Designing a minibinder for SpoVG

The target is the bacterial putative septation protein SpoVG.

Target sequence: MEITDVKVRKIMSEGRLRAVVSVTIDDMLAVHDIKVVQGDERLFVAMPSRKDENGVFRDIVHPISASARKLFEENVIEAYERQLAILEAEEANENVEEAEEA

Starting binder: DDEDEREEMIAFIKRMLKITTEFLEILEEEYEDDEDDREELDYFREYVKEAAKILEDDDLDEEDLEVAFLLLGSIANYFDDDFAEEFEEFFANQ

The predicted pose of the binder on its target:
Amino acid sequence: MEITDVKVRKIMSEGRLRAVVSVTIDDMLAVHDIKVVQGDERLFVAMPSRKDENGVFRDIVHPISASARKLFEENVIEAYERQLAILEAEEANENVEEAEEA
Amino acid sequence: DDEDEREEMIAFIKRMLKITTEFLEILEEEYEDDEDDREELDYFREYVKEAAKILEDDDLDEEDLEVAFLLLGSIANYFDDDFAEEFEEFFANQ
Repeated sequence: MEITDVKVRKIMSEGRLRAVVSVTIDDMLAVHDIKVVQGDERLFVAMPSRKDENGVFRDIVHPISASARKLFEENVIEAYERQLAILEAEEANENVEEAEEA
Repeated sequence: DDEDEREEMIAFIKRMLKITTEFLEILEEEYEDDEDDREELDYFREYVKEAAKILEDDDLDEEDLEVAFLLLGSIANYFDDDFAEEFEEFFANQ
């Protein structure tokens, strides 16, 4: 199993919920609604979930081994941090361009 | 009556925290001799601890509740579906 693409769908600029991410596995299967969450000391990754008949939320898709969990977590966090850096650089450039046009 | 629904959600998530913590303690005793299972349980213990820190705040907002819920929901994701069934049975009996 290989993660063949990671797409950061949305980045939140503030708060504990930081991003919504999609992962593609083996160029064949997409998993949506993976969440990146800011904890006190590190980022956490939460898999997509739905509410069952008893009112308990369960993940729809989840890794079933420590190595798979590490693979998902590392790829998602790396993609988030990379995309965040790109967006911050783009925002800095836009602010400079707006000031020069004024 | 959004305030009443909010208080019910807070109570539900705090109940989730308590039940999830107790379930982890049970699983740690059952799997103490399996290093891979223990590593995975220790990993999810960090999620539970973070949710507990969020819920200690007296002034919880909707994002706090959503994040705590997301963190606690991750515990239903042990190595296989048998753990998920055990969690659901434990939760229903609480």

All structures and binding effects here are computed rather than measured, and may be mistaken.

Problem: What happens with L71D and F79Y in the binder's third helix?

Solution: The pair is expected to hurt badly, and no reliable complex emerges. L71 lay against target F44, while F79 had no consistent partner. Putting a charge beside an aromatic ring is the likelier cause, though neither mutation is tested alone.

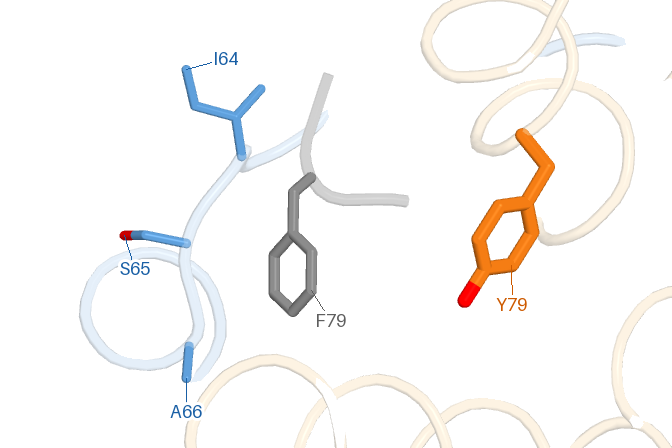
F79Y, overlaid on the earlier pose near target I64, S65 and A66, with the old side chain gray, the new orange and target residues blue. Only one of the repeated predictions is pictured each time, with dashes for its possible hydrogen bonds; a bond that most other predictions lack is treated as absent in the text.

Problem: How do E39D and E50M in helix 2 fare with V67F and D81E in helix 3?

Solution: They are expected to hurt, leaving the binder's placement uncertain. E39 formed a salt bridge with target K70, E50 hydrogen-bonded to target D40's backbone, and V67 touched target R16 and V37. Shortening the first, making the second nonpolar or enlarging the third could each be responsible.

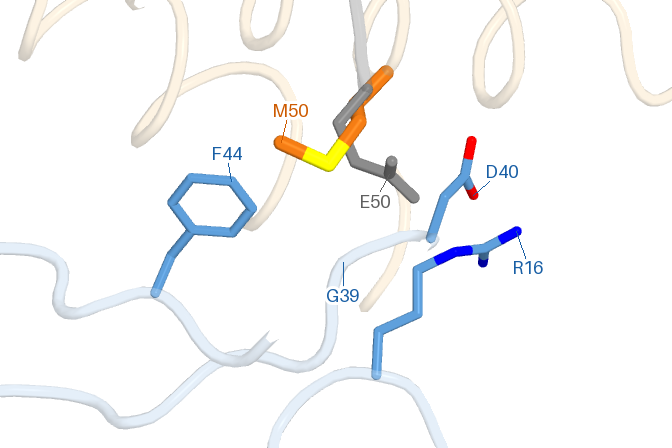
E50M beside target R16, G39, D40 and F44.

Problem: What about Y47L, E66Q and L71A?

Solution: This candidate is expected to hurt, and it too lacks a dependable pose. Y47 and L71 both leaned on target F44, and Y47 hydrogen-bonded to target V45's backbone. Smaller side chains probably leave that patch poorly covered.

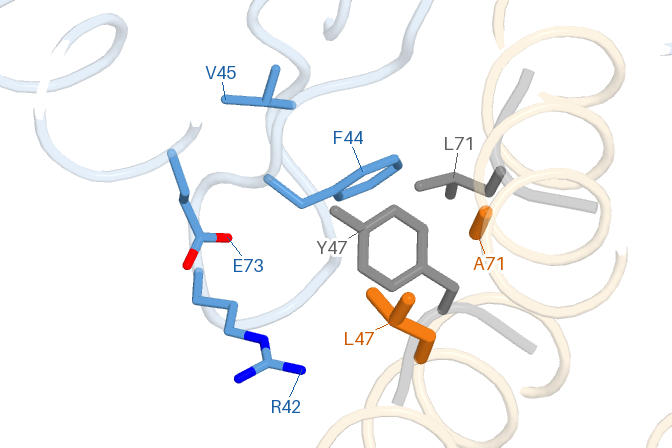
Y47L and L71A near target F44 and V45.

Problem: Do E63D and E88V matter?

Solution: They are expected to make little difference and are not kept. The shorter D63 retains the hydrogen bond to target R16's backbone but loses the one to target L17. V88 only grazes target V56.

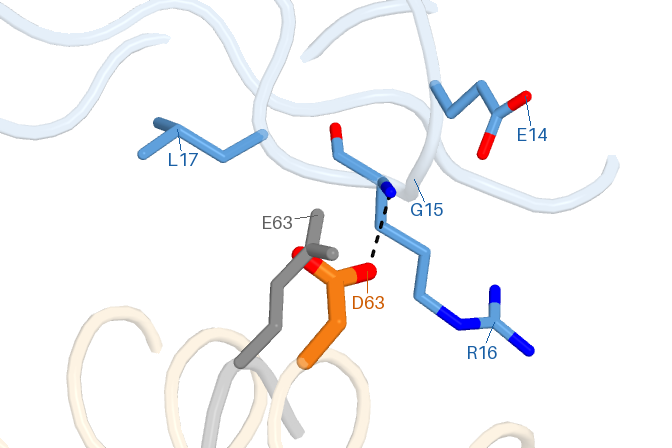
E63D beside target G15, R16 and L17.

Problem: What follows from Y43F, F69M, G73A and Y78F?

Solution: The set is expected to help and becomes the best design so far. F43 stays against target R69 and E73 without tyrosine's hydrogen bond. M69 keeps the contact with target F57, and A73 adds another, while F78 brushes target R69. Binder D81 gains a hydrogen bond to target H62. Alanine's added methyl and helix preference may contribute, but the credit cannot be divided.

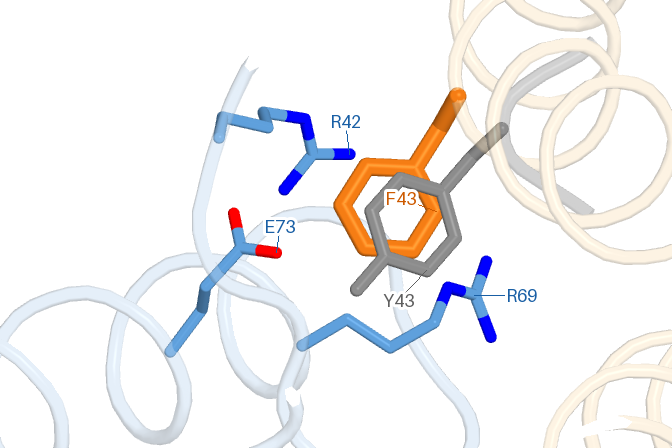
Y43F near target R42, R69 and E73.

Problem: How does the binder respond to E50K, E63D and N77V?

Solution: These are expected to hurt severely, with no trustworthy placement. E63D was tolerated earlier, so suspicion falls on the others. E50K reverses the charge of a residue bonded to target D40's backbone, and valine cannot reproduce N77's side-chain hydrogen bond to target D59.

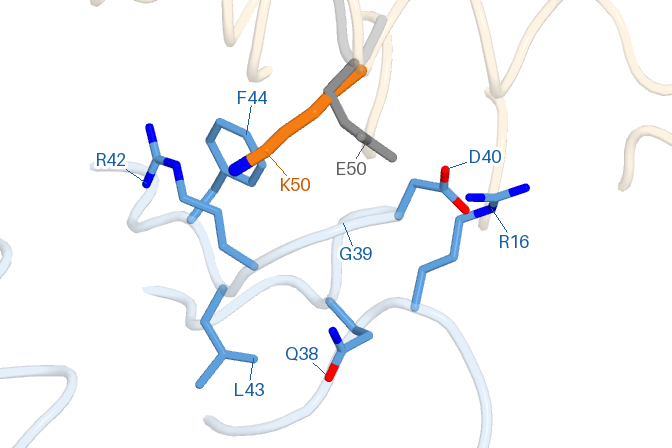
E50K, overlaid on the earlier pose near target G39, D40 and F44.

Problem: What do F43W, I54W, V67I and M69L do?

Solution: Together they are expected to hurt. W43 additionally reaches target K70, W54 target V37, and I67 target R16 and L17, while L69 still meets target F57. However, binder E63 loses its hold on target G15 and R16's backbone. The extra bulk may displace useful contacts.

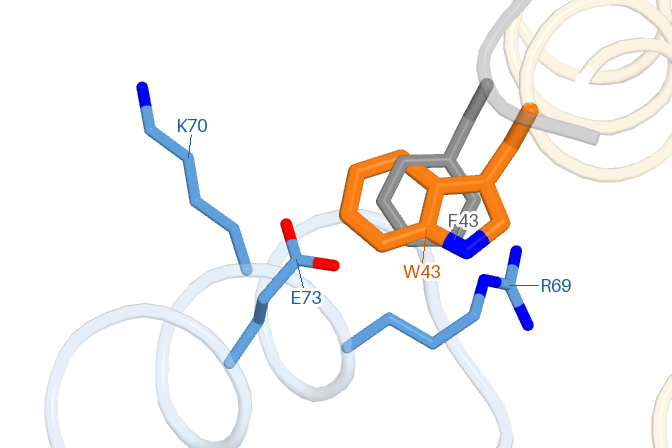
F43W beside target R69, K70 and E73.

Problem: Where do E63R, L70S and D81Y lead?

Solution: They are expected to hurt greatly, and the complex cannot be modelled with confidence. E63 accepted hydrogen bonds from the backbone of target R16 and L17, a job arginine's side chain cannot do. Serine also removes L70's greasy surface against target A46 and F57, and tyrosine replaces D81, the partner of target H62.

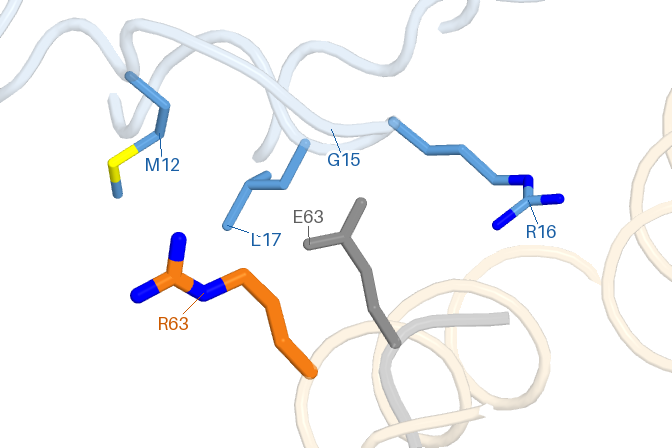
E63R near target G15, R16 and L17.

Problem: What is the effect of F12K in helix 1, with E66Q and M69F?

Solution: The combination is expected to hurt. K12 loses the contact with target V56. Neutral Q66 gives up a salt bridge to target K35, and both it and F69 come away from target F57. Less coverage of that ring is one plausible reason.

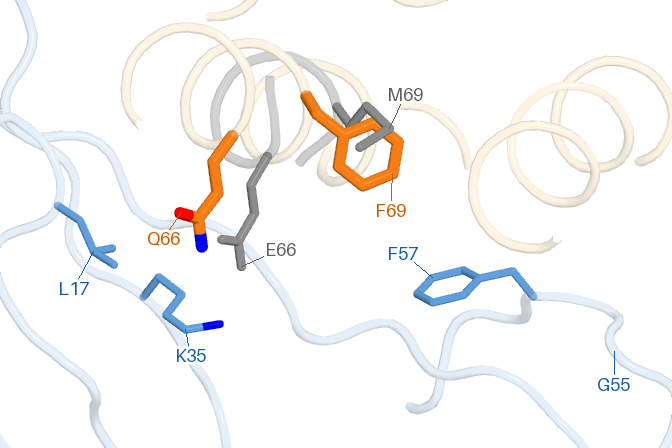
M69F and E66Q near target L17, K35 and F57.

Problem: How about E46K, E63H and E66F?

Solution: Replacing these glutamates is expected to hurt. K46 still touches target F44 but loses the salt bridge to target R42, and H63 lets go of the target's G15–L17 loop. F66 rests against target K35 and F57 without the former charge pairing. These sites appear to favor acids.

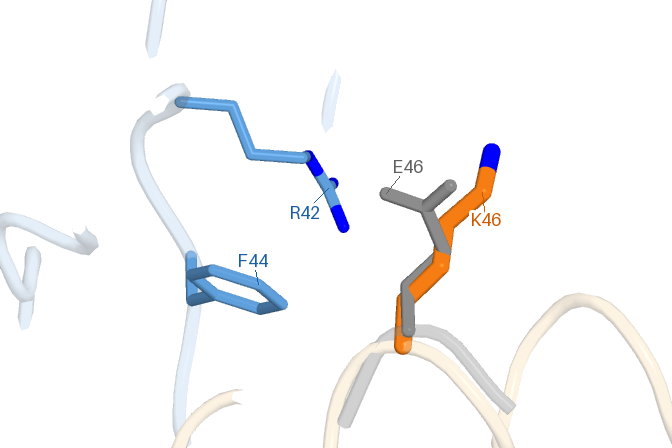
E46K beside target R42 and F44.

Problem: What comes of E40R and A73L?

Solution: They are expected to hurt. R40 still touches target A66, but a like charge replaces the salt bridge to target R69. L73 stays on target F57. The binder shifts, and new contacts, including a salt bridge from E88 to target R58, apparently fail to compensate.

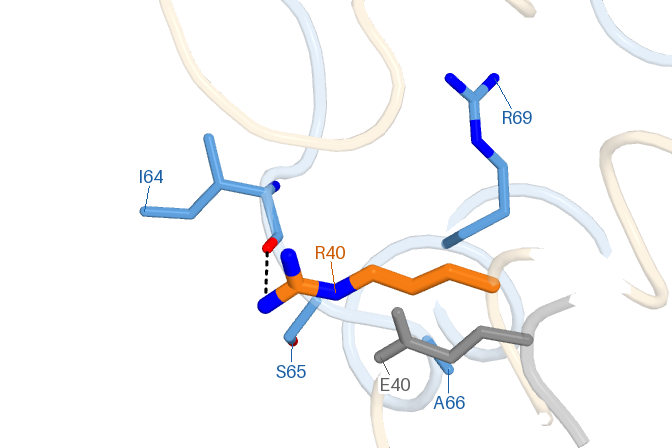
E40R near target A66 and R69.

Problem: What do N77S and D80A bring?

Solution: This pair is expected to help and is carried forward. S77 hydrogen-bonds to the backbone of target D59, where N77 bonded to its side chain. Position 80 only skims target R58, before and after. A small polar residue may fit better at 77, though the contacts do not settle it.

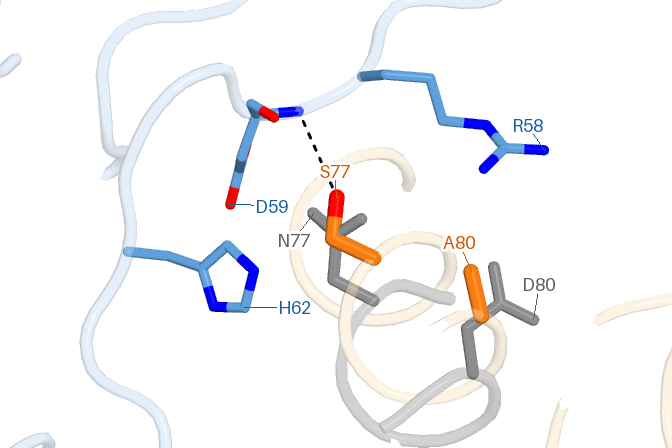
N77S and D80A near target R58, D59 and H62.

Problem: And M16N, E40N and D81H?

Solution: The trio is expected to help, giving a new best design so far. N40 trades the salt bridge with target R69 for a hydrogen bond, so a negative charge seems optional there. H81 lays its ring against target H62 and I64 in place of a hydrogen bond, and N16 lightly touches target V56. Binder A73 now also reaches target R58.

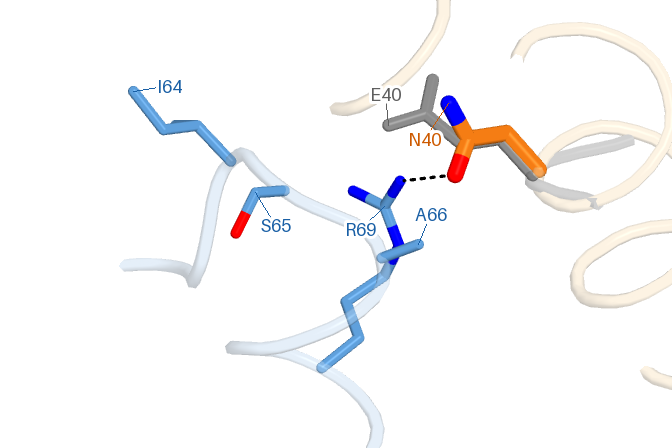
E40N near target A66 and R69.

Problem: How do E46W and E50H perform?

Solution: They are expected to hurt considerably. W46 touches target R42 and F44 and hydrogen-bonds to target E41, but forfeits the salt bridge. H50 keeps the bond to target D40's backbone yet leaves target F44. Binder Y47 also loses its bond to target V45's backbone, suggesting that the rings disturb the local fit.

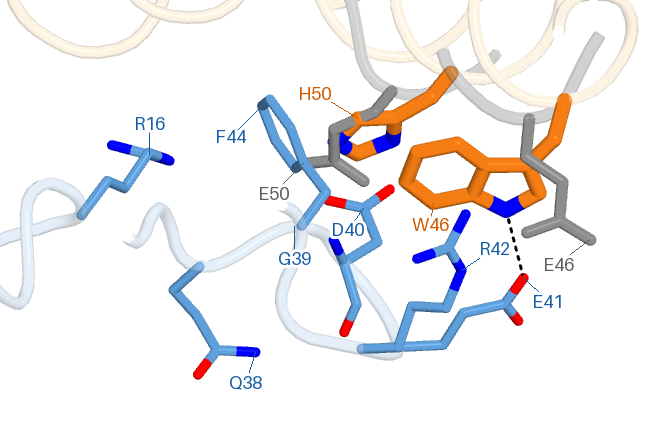
E50H and E46W near target G39, D40, E41, R42 and F44.

Problem: What changes with F12M, D36E and S74G?

Solution: These mutations are expected to help and are kept. M12 contacts target G55 instead of V56, and G74 sits just within reach of target D59. The longer E36 hydrogen-bonds to target A66's backbone, as N40 now does too. Binder Y47 gains a bond to target E73. These additions may outweigh E39's lost salt bridge to target K70.

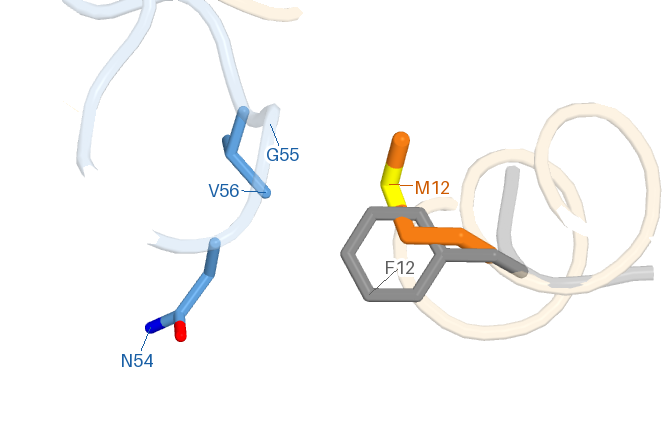
F12M near target N54, G55 and V56.

Problem: What results from F44M, E46Y, Y47M and E50D, all in the binder's second helix?

Solution: The group is expected to hurt markedly. M44 nearly loses target R69, and Y46 gives up the salt bridge to target R42. M47 still touches target F44 but lacks tyrosine's hydrogen bonds to target V45 and E73. D50 keeps its contacts, though its charge lies close to target D40. The lost polar pairings probably contribute.

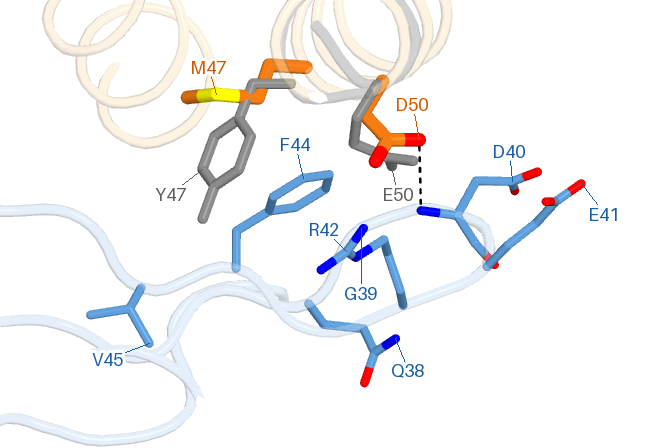
E50D and Y47M near target G39, D40, F44 and V45.

The best design overall is the candidate that added F12M, D36E and S74G. It also carries Y43F, F69M, G73A, Y78F, N77S, D80A, M16N, E40N and D81H, and is predicted to bind far better than the starting design.

Final binder: DDEDEREEMIAMIKRNLKITTEFLEILEEEYEDDEEDRENLDFFREYVKEAAKILEDDDLDEEDLEVAMLLLAGIASFFAHDFAEEFEEFFANQ

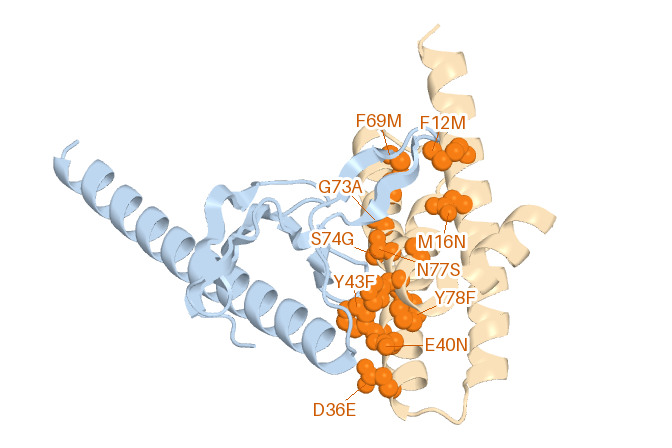
The final complex, with the target pale blue, the binder pale orange and side chains changed from the start as orange spheres.

The predictions favor a binder whose second and third helices cover the target's exposed rings: Y47 and L71 on target F44, and nonpolar M69, L70 and A73 on target F57. Aromatic binder residues 43 and 44 lie along target R69, and H81 meets target H62 and I64.

Around these, they favor an acid at 46 for target R42, and hydrogen bonds to the target's backbone: E36 and N40 to A66, Y47 to V45, E50 to D40, E63 to R16 and L17, and S77 to D59.

They disfavor positive charges at binder positions 40, 46, 50 and 63, shrinking or adding polarity at 70 and 71, replacing Y47, and added bulk at 54 and 67. Because mutations always came in groups, each single-position preference remains an inference.